# What makes a nanobody a better fit for this endonuclease?

The target, an endonuclease or one domain of it: MTRINVVPPSELHDKHLLAEYRELPRVFGASKKWHARGGRVRDLPKTYRLGKGHVLFFYDKLQFCFSRQMAIYKECKRRGFNVQYAPSHDLIGWAPNYLLGNYLPTRAALRINRQRIRERLATMKA

The starting binder, a 123-residue nanobody (VHH): QVQLQESGGGLVQAGGSLRLSCAASERSSKIYLWGWFRQAPGREREFLAQIYRKRDNPYYAESVKDRTTISRDNAKNTVYLEMNNLNADDTGIYFCAALLSMYDTFSEESAYWGQGTQVTVSS

Modelled complex:
């Protein structure tokens, strides 16, 4: 399952930032396949969550995901990482308008995401 | 380099309608994506609606979709928000935001934000 954080990229540990840089773009292809198979927006999860439905929540928020990929790329560049590609318009150019939605993370979504990040950091130390 | 100015806020009676506009100062700037947001007292800023410069259909947050309309006038570099059937929960500061490219995010660092306009719904 592709992992999508909602905290500002500046809050991410280097390894988590680079992992999201590689993994976030998978949402675009996944959404495209779901759309081609007749997926309906009303069947998508209504809130940000971890586990089942985590990526599905974003299938109609592709503008958010695209903008976030750019933010992730810029933070990677700011940290001096050698990342080669800014996101291409091709990632969303196929999408009908009703899939090009946006999202502003809620306090609850940020809390869930920050807790998972803390858990991951703890297991990395071990 | 782009300044956004909201107008149309103020006191509105419950059940009434809100009609906001937001104009960009930079005439030559081609806004890629407009957004409207709001922030109620003690609450976090909330996405309401967005509209592209070049695409026809806008996108709305589910919580306001049935009573909200976003539109734009590209010649005036202006975006509009209409919201009907207001209640006390709609009280807050309303912000417009603009992204100049598909690579920008609705964030303090990447988007251009208006200063906000206060809307107060009285019962």
């Amino acid at each position: 399952m592709t992992r999508i954080n909602v905290v500002p990229p500046s809050e991410l540990h280097d390894k988590h930032l680079l992992a999201e840089y590689r993994e976030l773009p998978r949402v675009f292809g996944a959404s495209k396949k779901w759309h081609a198979r007749g997926g309906r927006v009303r069947d998508l999860p209504k809130t940000y969550r971890l586990g089942k439905g985590h990526v599905l929540f974003f299938y109609d928020k592709l503008q958010f995901c695209f903008s976030r990929q750019m933010a992730i790329y810029k933070e990677c560049k700011r940290r001096g990482f050698n990342v080669q590609y800014a996101p291409s318009h091709d990632l969303i150019g196929w999408a009908p308008n009703y899939l090009l939605g946006n999202y502003l993370p809620t306090r609850a979504a940020l809390r869930i995401n920050r807790q998972r990040i803390r858990e991951r950091l703890a297991t990395m130390k071990a | 380099q782009v300044q956004l100015q909201e107008s149309g806020g103020g006191l509105v009676q419950a059940g009434g309608s809100l009609r906001l506009s937001c104009a960009a100062s930079e005439r030559s700037s081609k806004i890629y994506l407009w957004g409207w947001f709001r922030q109620a007292p003690g609450r976090e800023r909330e996405f309401l609606a967005q509209i592209y410069r070049k695409r026809d259909n806008p996108y709305y947050a589910e919580s306001v979709k049935d009573r909200t309309t976003i539109s734009r006038d590209n010649a005036k570099n202006t975006v509009y928000l209409e919201m009907n059937n207001l209640n006390a929960d709609d009280t807050g500061i309303y912000f417009c935001a603009a992204l100049l490219s598909m690579y920008d995010t609705f964030s303090e660092e990447s988007a251009y934000w208006g200063q906000g306009t206060q809307v107060t719904v009285s019962s």

Numbering runs sequentially along each chain, with no antibody scheme applied. All structures and binding effects here are computed, and confirming them would take experiments.

The site combines a target helix carrying Gln63, Phe66, Ser67 and Met70, the nearby His89, and a stretch from Asn97 to Arg107. The binder's CDR3 lies along the helix, while CDR1 and CDR2 meet it at Gln63. CDR2 also covers target Asn97 to Asn102, and the binder's framework residues Phe37, Glu44, Arg45 and Phe47 extend the interface from target Asn102 to Arg107.

## Candidate 1: Asp56

Here's my read on isoleucine in place of the binder's Asp56: probably a loss in affinity, going by the prediction.

This CDR2 aspartate only grazes target Asn97. Isoleucine packs against it, but the binder's neighbouring Arg55 loses its own packing there, along with its hydrogen bonds to target Asn97 and the Ala95 backbone. A branched, hydrophobic side chain may suit the local loop poorly. Asp56 stays.

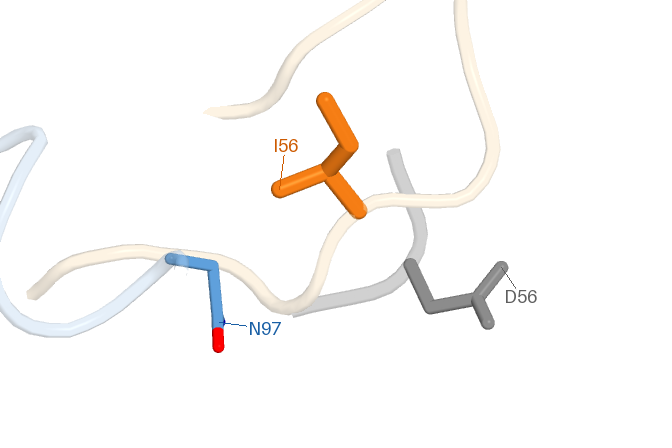
Isoleucine (orange) in place of the binder's Asp56 (gray), with target Asn97 in blue. Each close-up shows one of several predicted models, with close polar atoms joined by dashes; the description keeps to bonds found in a majority of the models.

## Candidate 2: Tyr59

The predicted consequence of aspartate in place of the binder's Tyr59 is greatly weakened binding.

The CDR2 tyrosine rests against target Gly101 and Asn102. The variant has no reliable bound model, so its contacts are unknown. My inference is that a short, charged side chain cannot replace a broad ring lying over this target loop. The starting design remains the best so far.

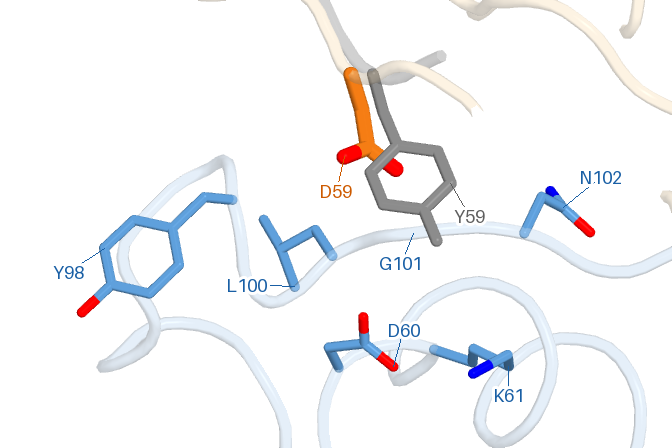
Aspartate in place of the binder's Tyr59, with target Asp60, Lys61, Tyr98, Leu100, Gly101 and Asn102.

## Candidate 3: Asp56

As a result of asparagine in place of the binder's Asp56, predicted affinity is essentially neither gained nor lost.

The faint contact with target Asn97 disappears. Binder Arg55 loses its bond to the target's Ala95 backbone and its packing against Asn97 and Leu100, though it still hydrogen-bonds to Asn97. Position 56 seems to accept a small polar residue more readily than isoleucine. With no advantage, the substitution is dropped.

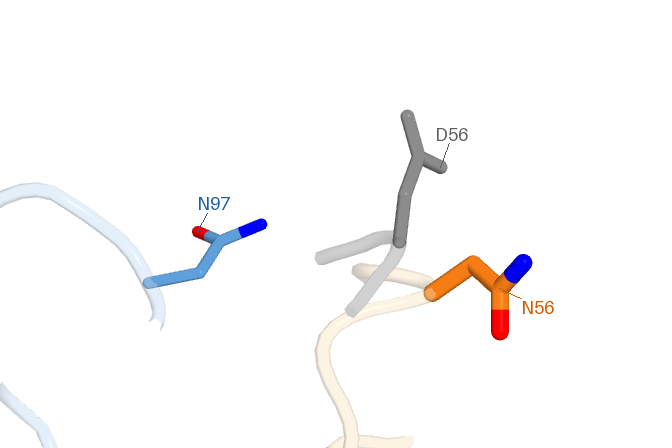
Asparagine in place of the binder's Asp56, with target Asn97.

## Candidate 4: Leu33 and Glu109

With valine in place of Leu33 and glutamine in place of Glu109, the binder is predicted to hold the target far less tightly.

Leu33 in CDR1 leans on target Gln63, whereas Glu109 in CDR3 has no lasting target contact. The variant cannot be placed on the target with confidence. Valine may be too short to reach Gln63, but either substitution could be responsible, and neither is kept.

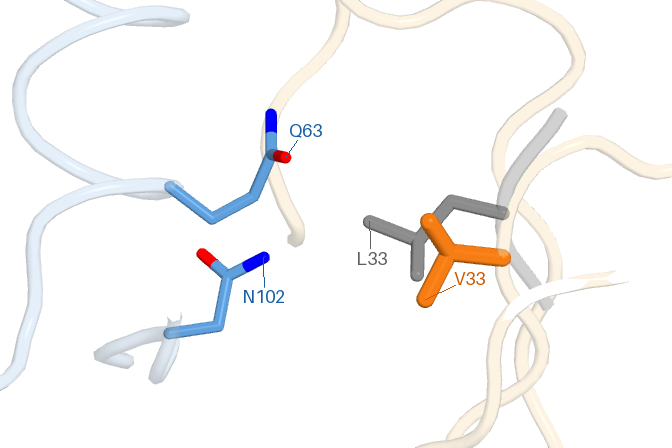
Valine in place of the binder's Leu33, with target Gln63 and Asn102.

## Candidate 5: Tyr52 and Phe106

The binder with arginine in place of Tyr52 and leucine in place of Phe106, modelled against the target, shows a loss in affinity.

In CDR2, arginine preserves the tyrosine's hydrogen bond to target Gln63 and its contact with Leu100, but no longer packs against Gln63. In CDR3, leucine still touches target Asn102. Elsewhere, binder Phe47 and Arg55 lose contacts while Tyr59 and Met102 gain some. Removing aromatic rings plausibly loosens the fit, although the two effects can't be separated. Both original residues stay.

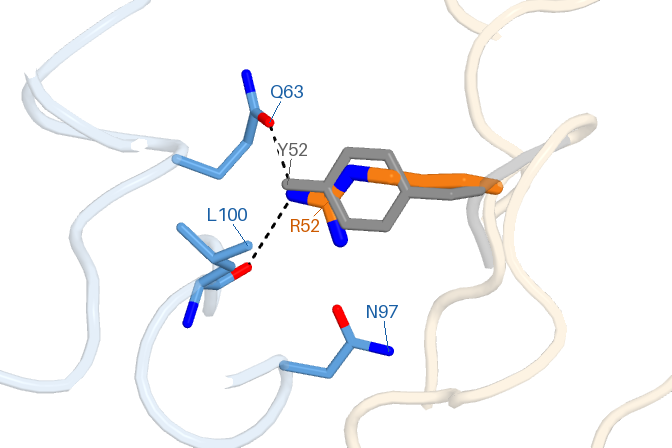
Arginine in place of the binder's Tyr52, with target Gln63, Asn97 and Leu100.

## Candidate 6: Tyr103

My read on lysine in place of the binder's Tyr103: probably a large loss in affinity, as computed.

This CDR3 ring sits against target Phe66 and Met70, a hydrophobic patch on the helix. No dependable binding arrangement emerges for the lysine variant. Covering that patch with lysine would likely sacrifice ring packing and partly bury a charge, so Tyr103 is retained.

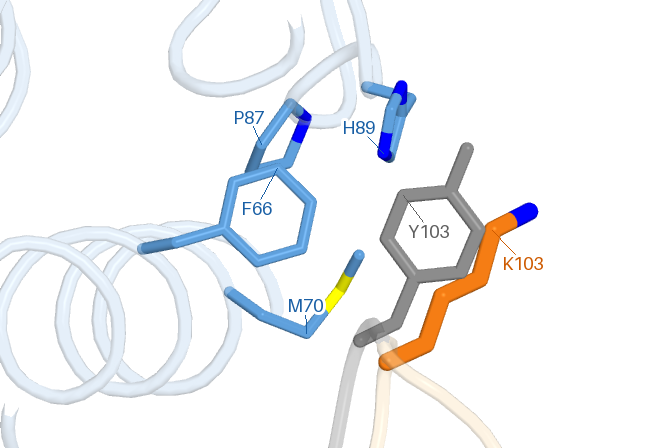
Lysine in place of the binder's Tyr103, with target Phe66, Met70, Pro87 and His89.

## Candidate 7: Arg55 and Asp104

The expected consequence of lysine in place of the binder's Arg55 and serine in place of its Asp104 is roughly preserved binding.

Lysine holds none of the arginine's contacts with target Ala95, Asn97 and Leu100. Serine keeps the hydrogen bond to target Ser67, which comes from the binder's backbone, and binder Met102 adds a backbone bond to the same residue. Either Arg55 matters less than its contacts suggest, or the changes offset each other. The starting design stands.

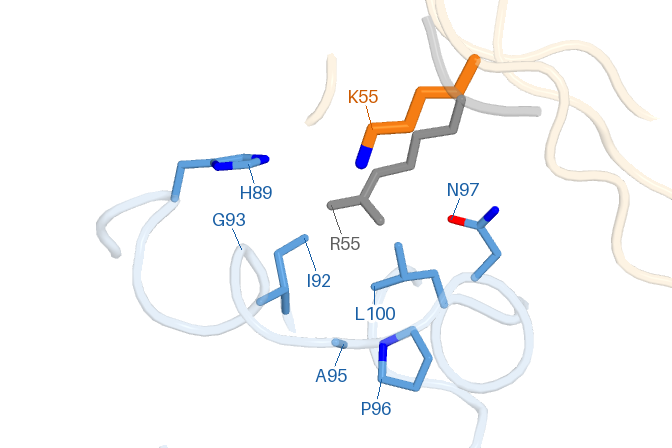
Lysine in place of the binder's Arg55, with target residues including Ala95, Pro96, Asn97 and Leu100.

## Candidate 8: Asp104 and Thr105

As a result of methionine in place of the binder's Asp104 and leucine in place of its Thr105, predicted affinity is gained.

Threonine touches only target Ser67, while leucine spans Phe64, Ser67 and Arg68. Methionine simply keeps the backbone bond to Ser67. Binder Met102 gains backbone bonds to target Gln63 and Ser67, binder Tyr59 reaches target Tyr98, and binder Arg55 stops packing against target Asn97.

Leucine is a good chemical match for a phenylalanine ring and the aliphatic stem of an arginine, though this pair alone cannot assign the credit. Both CDR3 substitutions enter the best design so far.

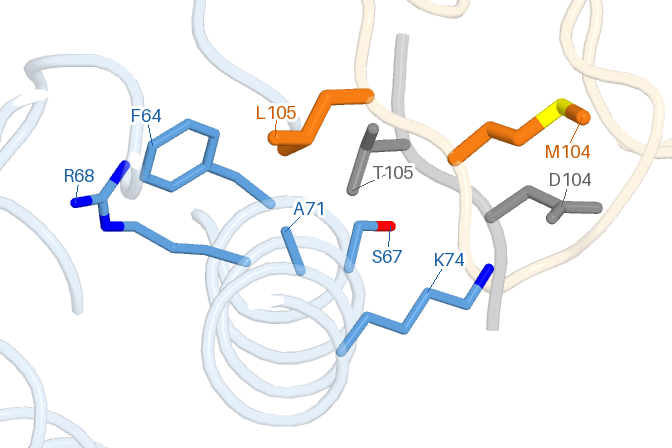
Leucine in place of the binder's Thr105 and methionine in place of its Asp104, with target Phe64, Ser67, Arg68, Ala71 and Lys74.

## Candidate 9: Gln50

With serine in place of Gln50, the modelled binder appears to bind much less tightly than the best design so far.

This CDR2 glutamine hydrogen-bonds to the backbone of target Leu100 and to Asn102. Serine merely brushes Asn102. Both side chains are polar, so the likely problem is reach: serine is too short to meet the same partners. Gln50 stays.

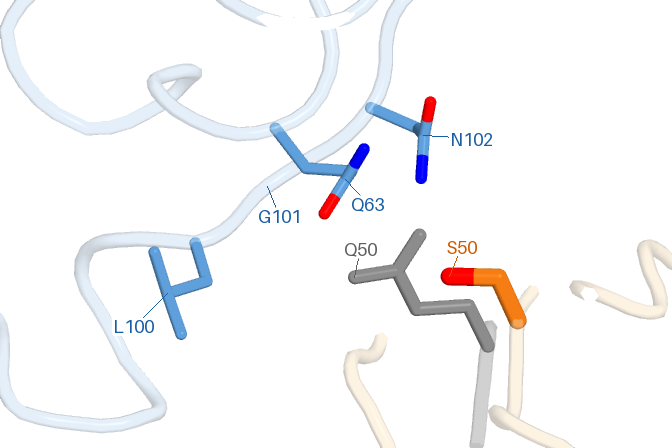
Serine in place of the binder's Gln50, with target Gln63, Leu100, Gly101 and Asn102.

## Candidate 10: Tyr103 and Phe106

The binder with phenylalanine in place of Tyr103 and leucine in place of Phe106 shows a computed loss in affinity for the target.

Phenylalanine still covers target Phe66 and Met70. Leucine keeps target Asn102 and adds Leu104, which binder Glu108 and Trp113 now touch too. However, binder Gln50 loses its hydrogen bond to target Asn102, binder Phe47 its packing there, and binder Leu33 its contact with target Gln63.

Candidate 5 also has Leu106 and loses that Phe47 contact, hinting that Phe106 supports its neighbours, but neither candidate isolates it. The pair is discarded.

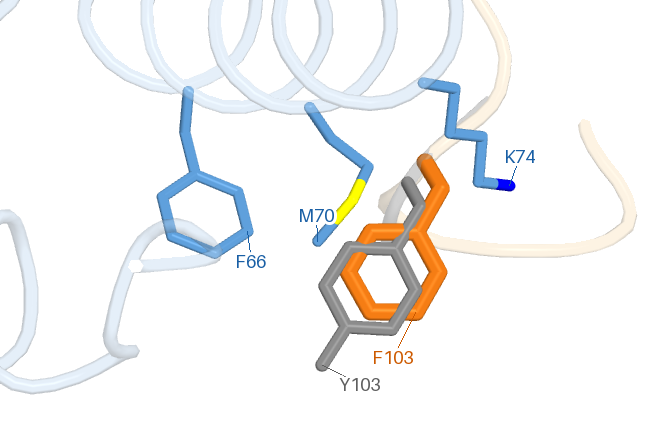
Phenylalanine in place of the binder's Tyr103, with target Phe66, Met70 and Lys74.

## Candidate 11: Tyr32

Here's my read on serine in place of the binder's Tyr32: probably a gain in affinity, according to the prediction.

The CDR1 tyrosine hydrogen-bonds to target Gln63, and serine makes no persistent contact, so the contacts don't explain the improvement. Perhaps a smaller residue lets the loop settle more comfortably. Ser32 joins Met104 and Leu105 in the best design so far.

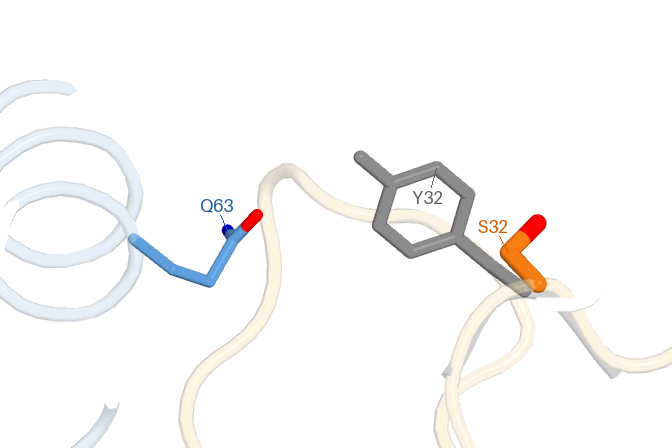
Serine in place of the binder's Tyr32, with target Gln63.

## Candidate 12: Glu109

The predicted consequence of proline in place of the binder's Glu109 is strengthened binding.

Neither residue consistently touches the target, and the new packing appears elsewhere, between binder Tyr59 and target Leu100. Proline restricts the backbone and may help hold CDR3 in its bound shape, although removing the charge could also matter. Pro109 is carried forward.

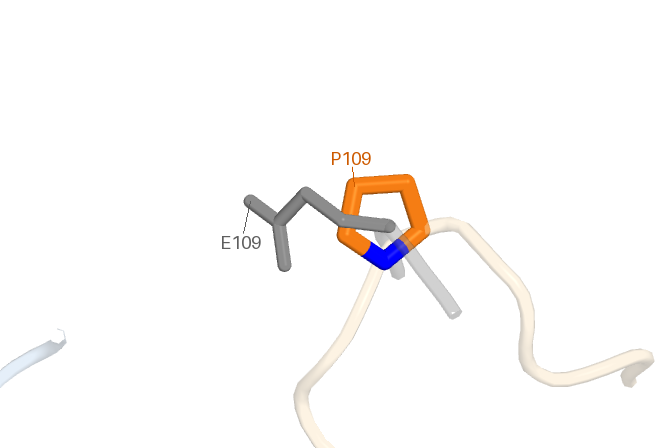
Proline in place of the binder's Glu109, with no target residue near enough to draw.

## Candidate 13: Tyr52

As a result of leucine in place of the binder's Tyr52, some predicted affinity is lost.

Tyrosine both packs against target Gln63 and hydrogen-bonds to it. Leucine makes no stable contact, and new packing between binder Tyr103 and target His89 apparently doesn't compensate. This single substitution suggests that the position benefits from a long ring with a polar tip. Tyr52 stays.

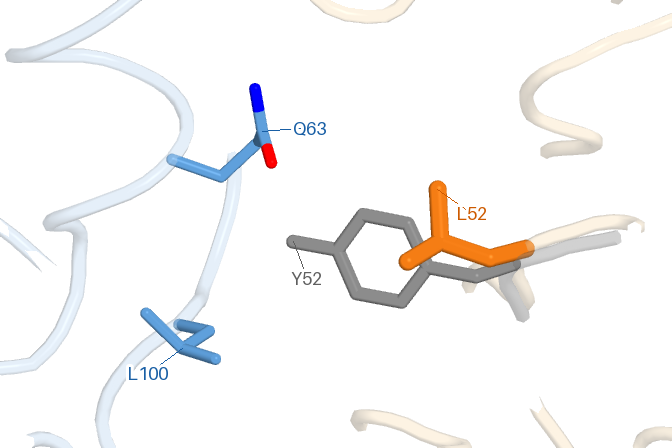
Leucine in place of the binder's Tyr52, with target Gln63 and Leu100.

## Candidate 14: Leu105

With threonine in place of Leu105, the binder is expected to bind the target far less tightly.

Restoring the starting residue gives up target Phe64 and Arg68, leaving only Ser67, while binder Met102 picks up target Phe66. Because binder Met104 remains, this isolates the leucine from candidate 8. Its wider nonpolar coverage of the helix looks important, and it is kept.

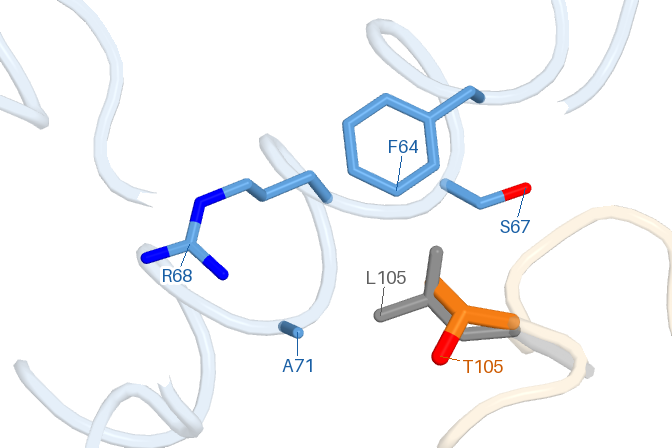
Threonine in place of the binder's Leu105, with target Phe64, Ser67, Arg68 and Ala71.

## Candidate 15: Tyr52 and Tyr103

The binder with asparagine in place of Tyr52 and isoleucine in place of Tyr103, modelled against the target, shows a loss in affinity.

Asparagine fails to engage target Gln63. Isoleucine keeps target Met70, but loses Phe66 and the hydrogen bond that the tyrosine now makes to target His89. Binder Leu33 and Met102 also lose packing, while its Trp113 gains contact with target Leu104. Both shorter side chains may contribute, and neither is adopted.

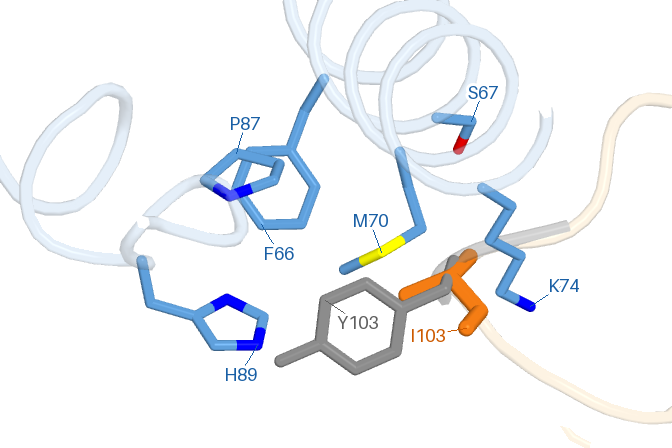
Isoleucine in place of the binder's Tyr103, with target residues including Phe66, Ser67, Met70 and His89.

## The overall best design

The best sequence comes from candidate 12: QVQLQESGGGLVQAGGSLRLSCAASERSSKISLWGWFRQAPGREREFLAQIYRKRDNPYYAESVKDRTTISRDNAKNTVYLEMNNLNADDTGIYFCAALLSMYMLFSEPSAYWGQGTQVTVSS

It carries serine in place of Tyr32, methionine in place of Asp104, leucine in place of Thr105 and proline in place of Glu109. It is predicted to bind far better than the start, with a confidently modelled interface.

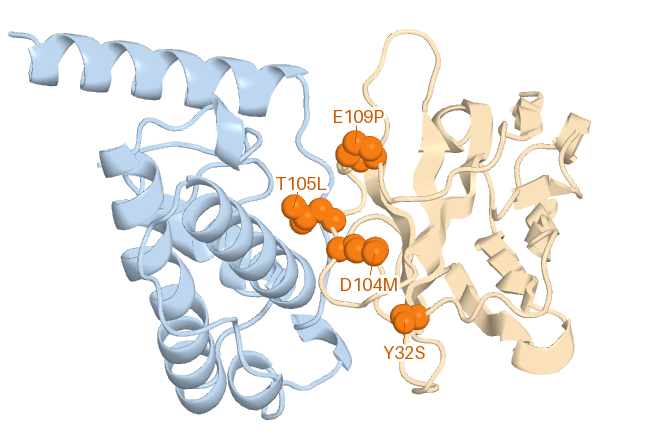
The final complex, with the target pale blue, the binder pale orange and the side chains that differ from the start as orange spheres.

## What this target wants from a binder

Along the helix, the predictions favor nonpolar coverage by CDR3: leucine at binder position 105 against target Phe64, Ser67 and Arg68, and tyrosine at 103 against target Phe66, Met70 and His89. Binder positions 102 and 104 hydrogen-bond through their backbones, and a benefit from the Met104 side chain is unproven.

In CDR2, they favor a glutamine at 50 long enough to reach target Leu100 and Asn102, a tyrosine at 52 for target Gln63, and a tyrosine at 59 over target Tyr98, Leu100 and Gly101. Binder Leu33 and Phe106 look worth keeping, though that evidence comes only from paired substitutions. The framework contacts persist but are untested. Away from direct contact, serine at 32, proline at 109 and a small polar residue at 56 are preferred.

The predictions argue against replacing the binder's Tyr59 or Tyr103 with a charged residue, shortening its side chains at 50, 52 or 105, and accepting new peripheral packing at the cost of established contacts with target Gln63 and Asn102.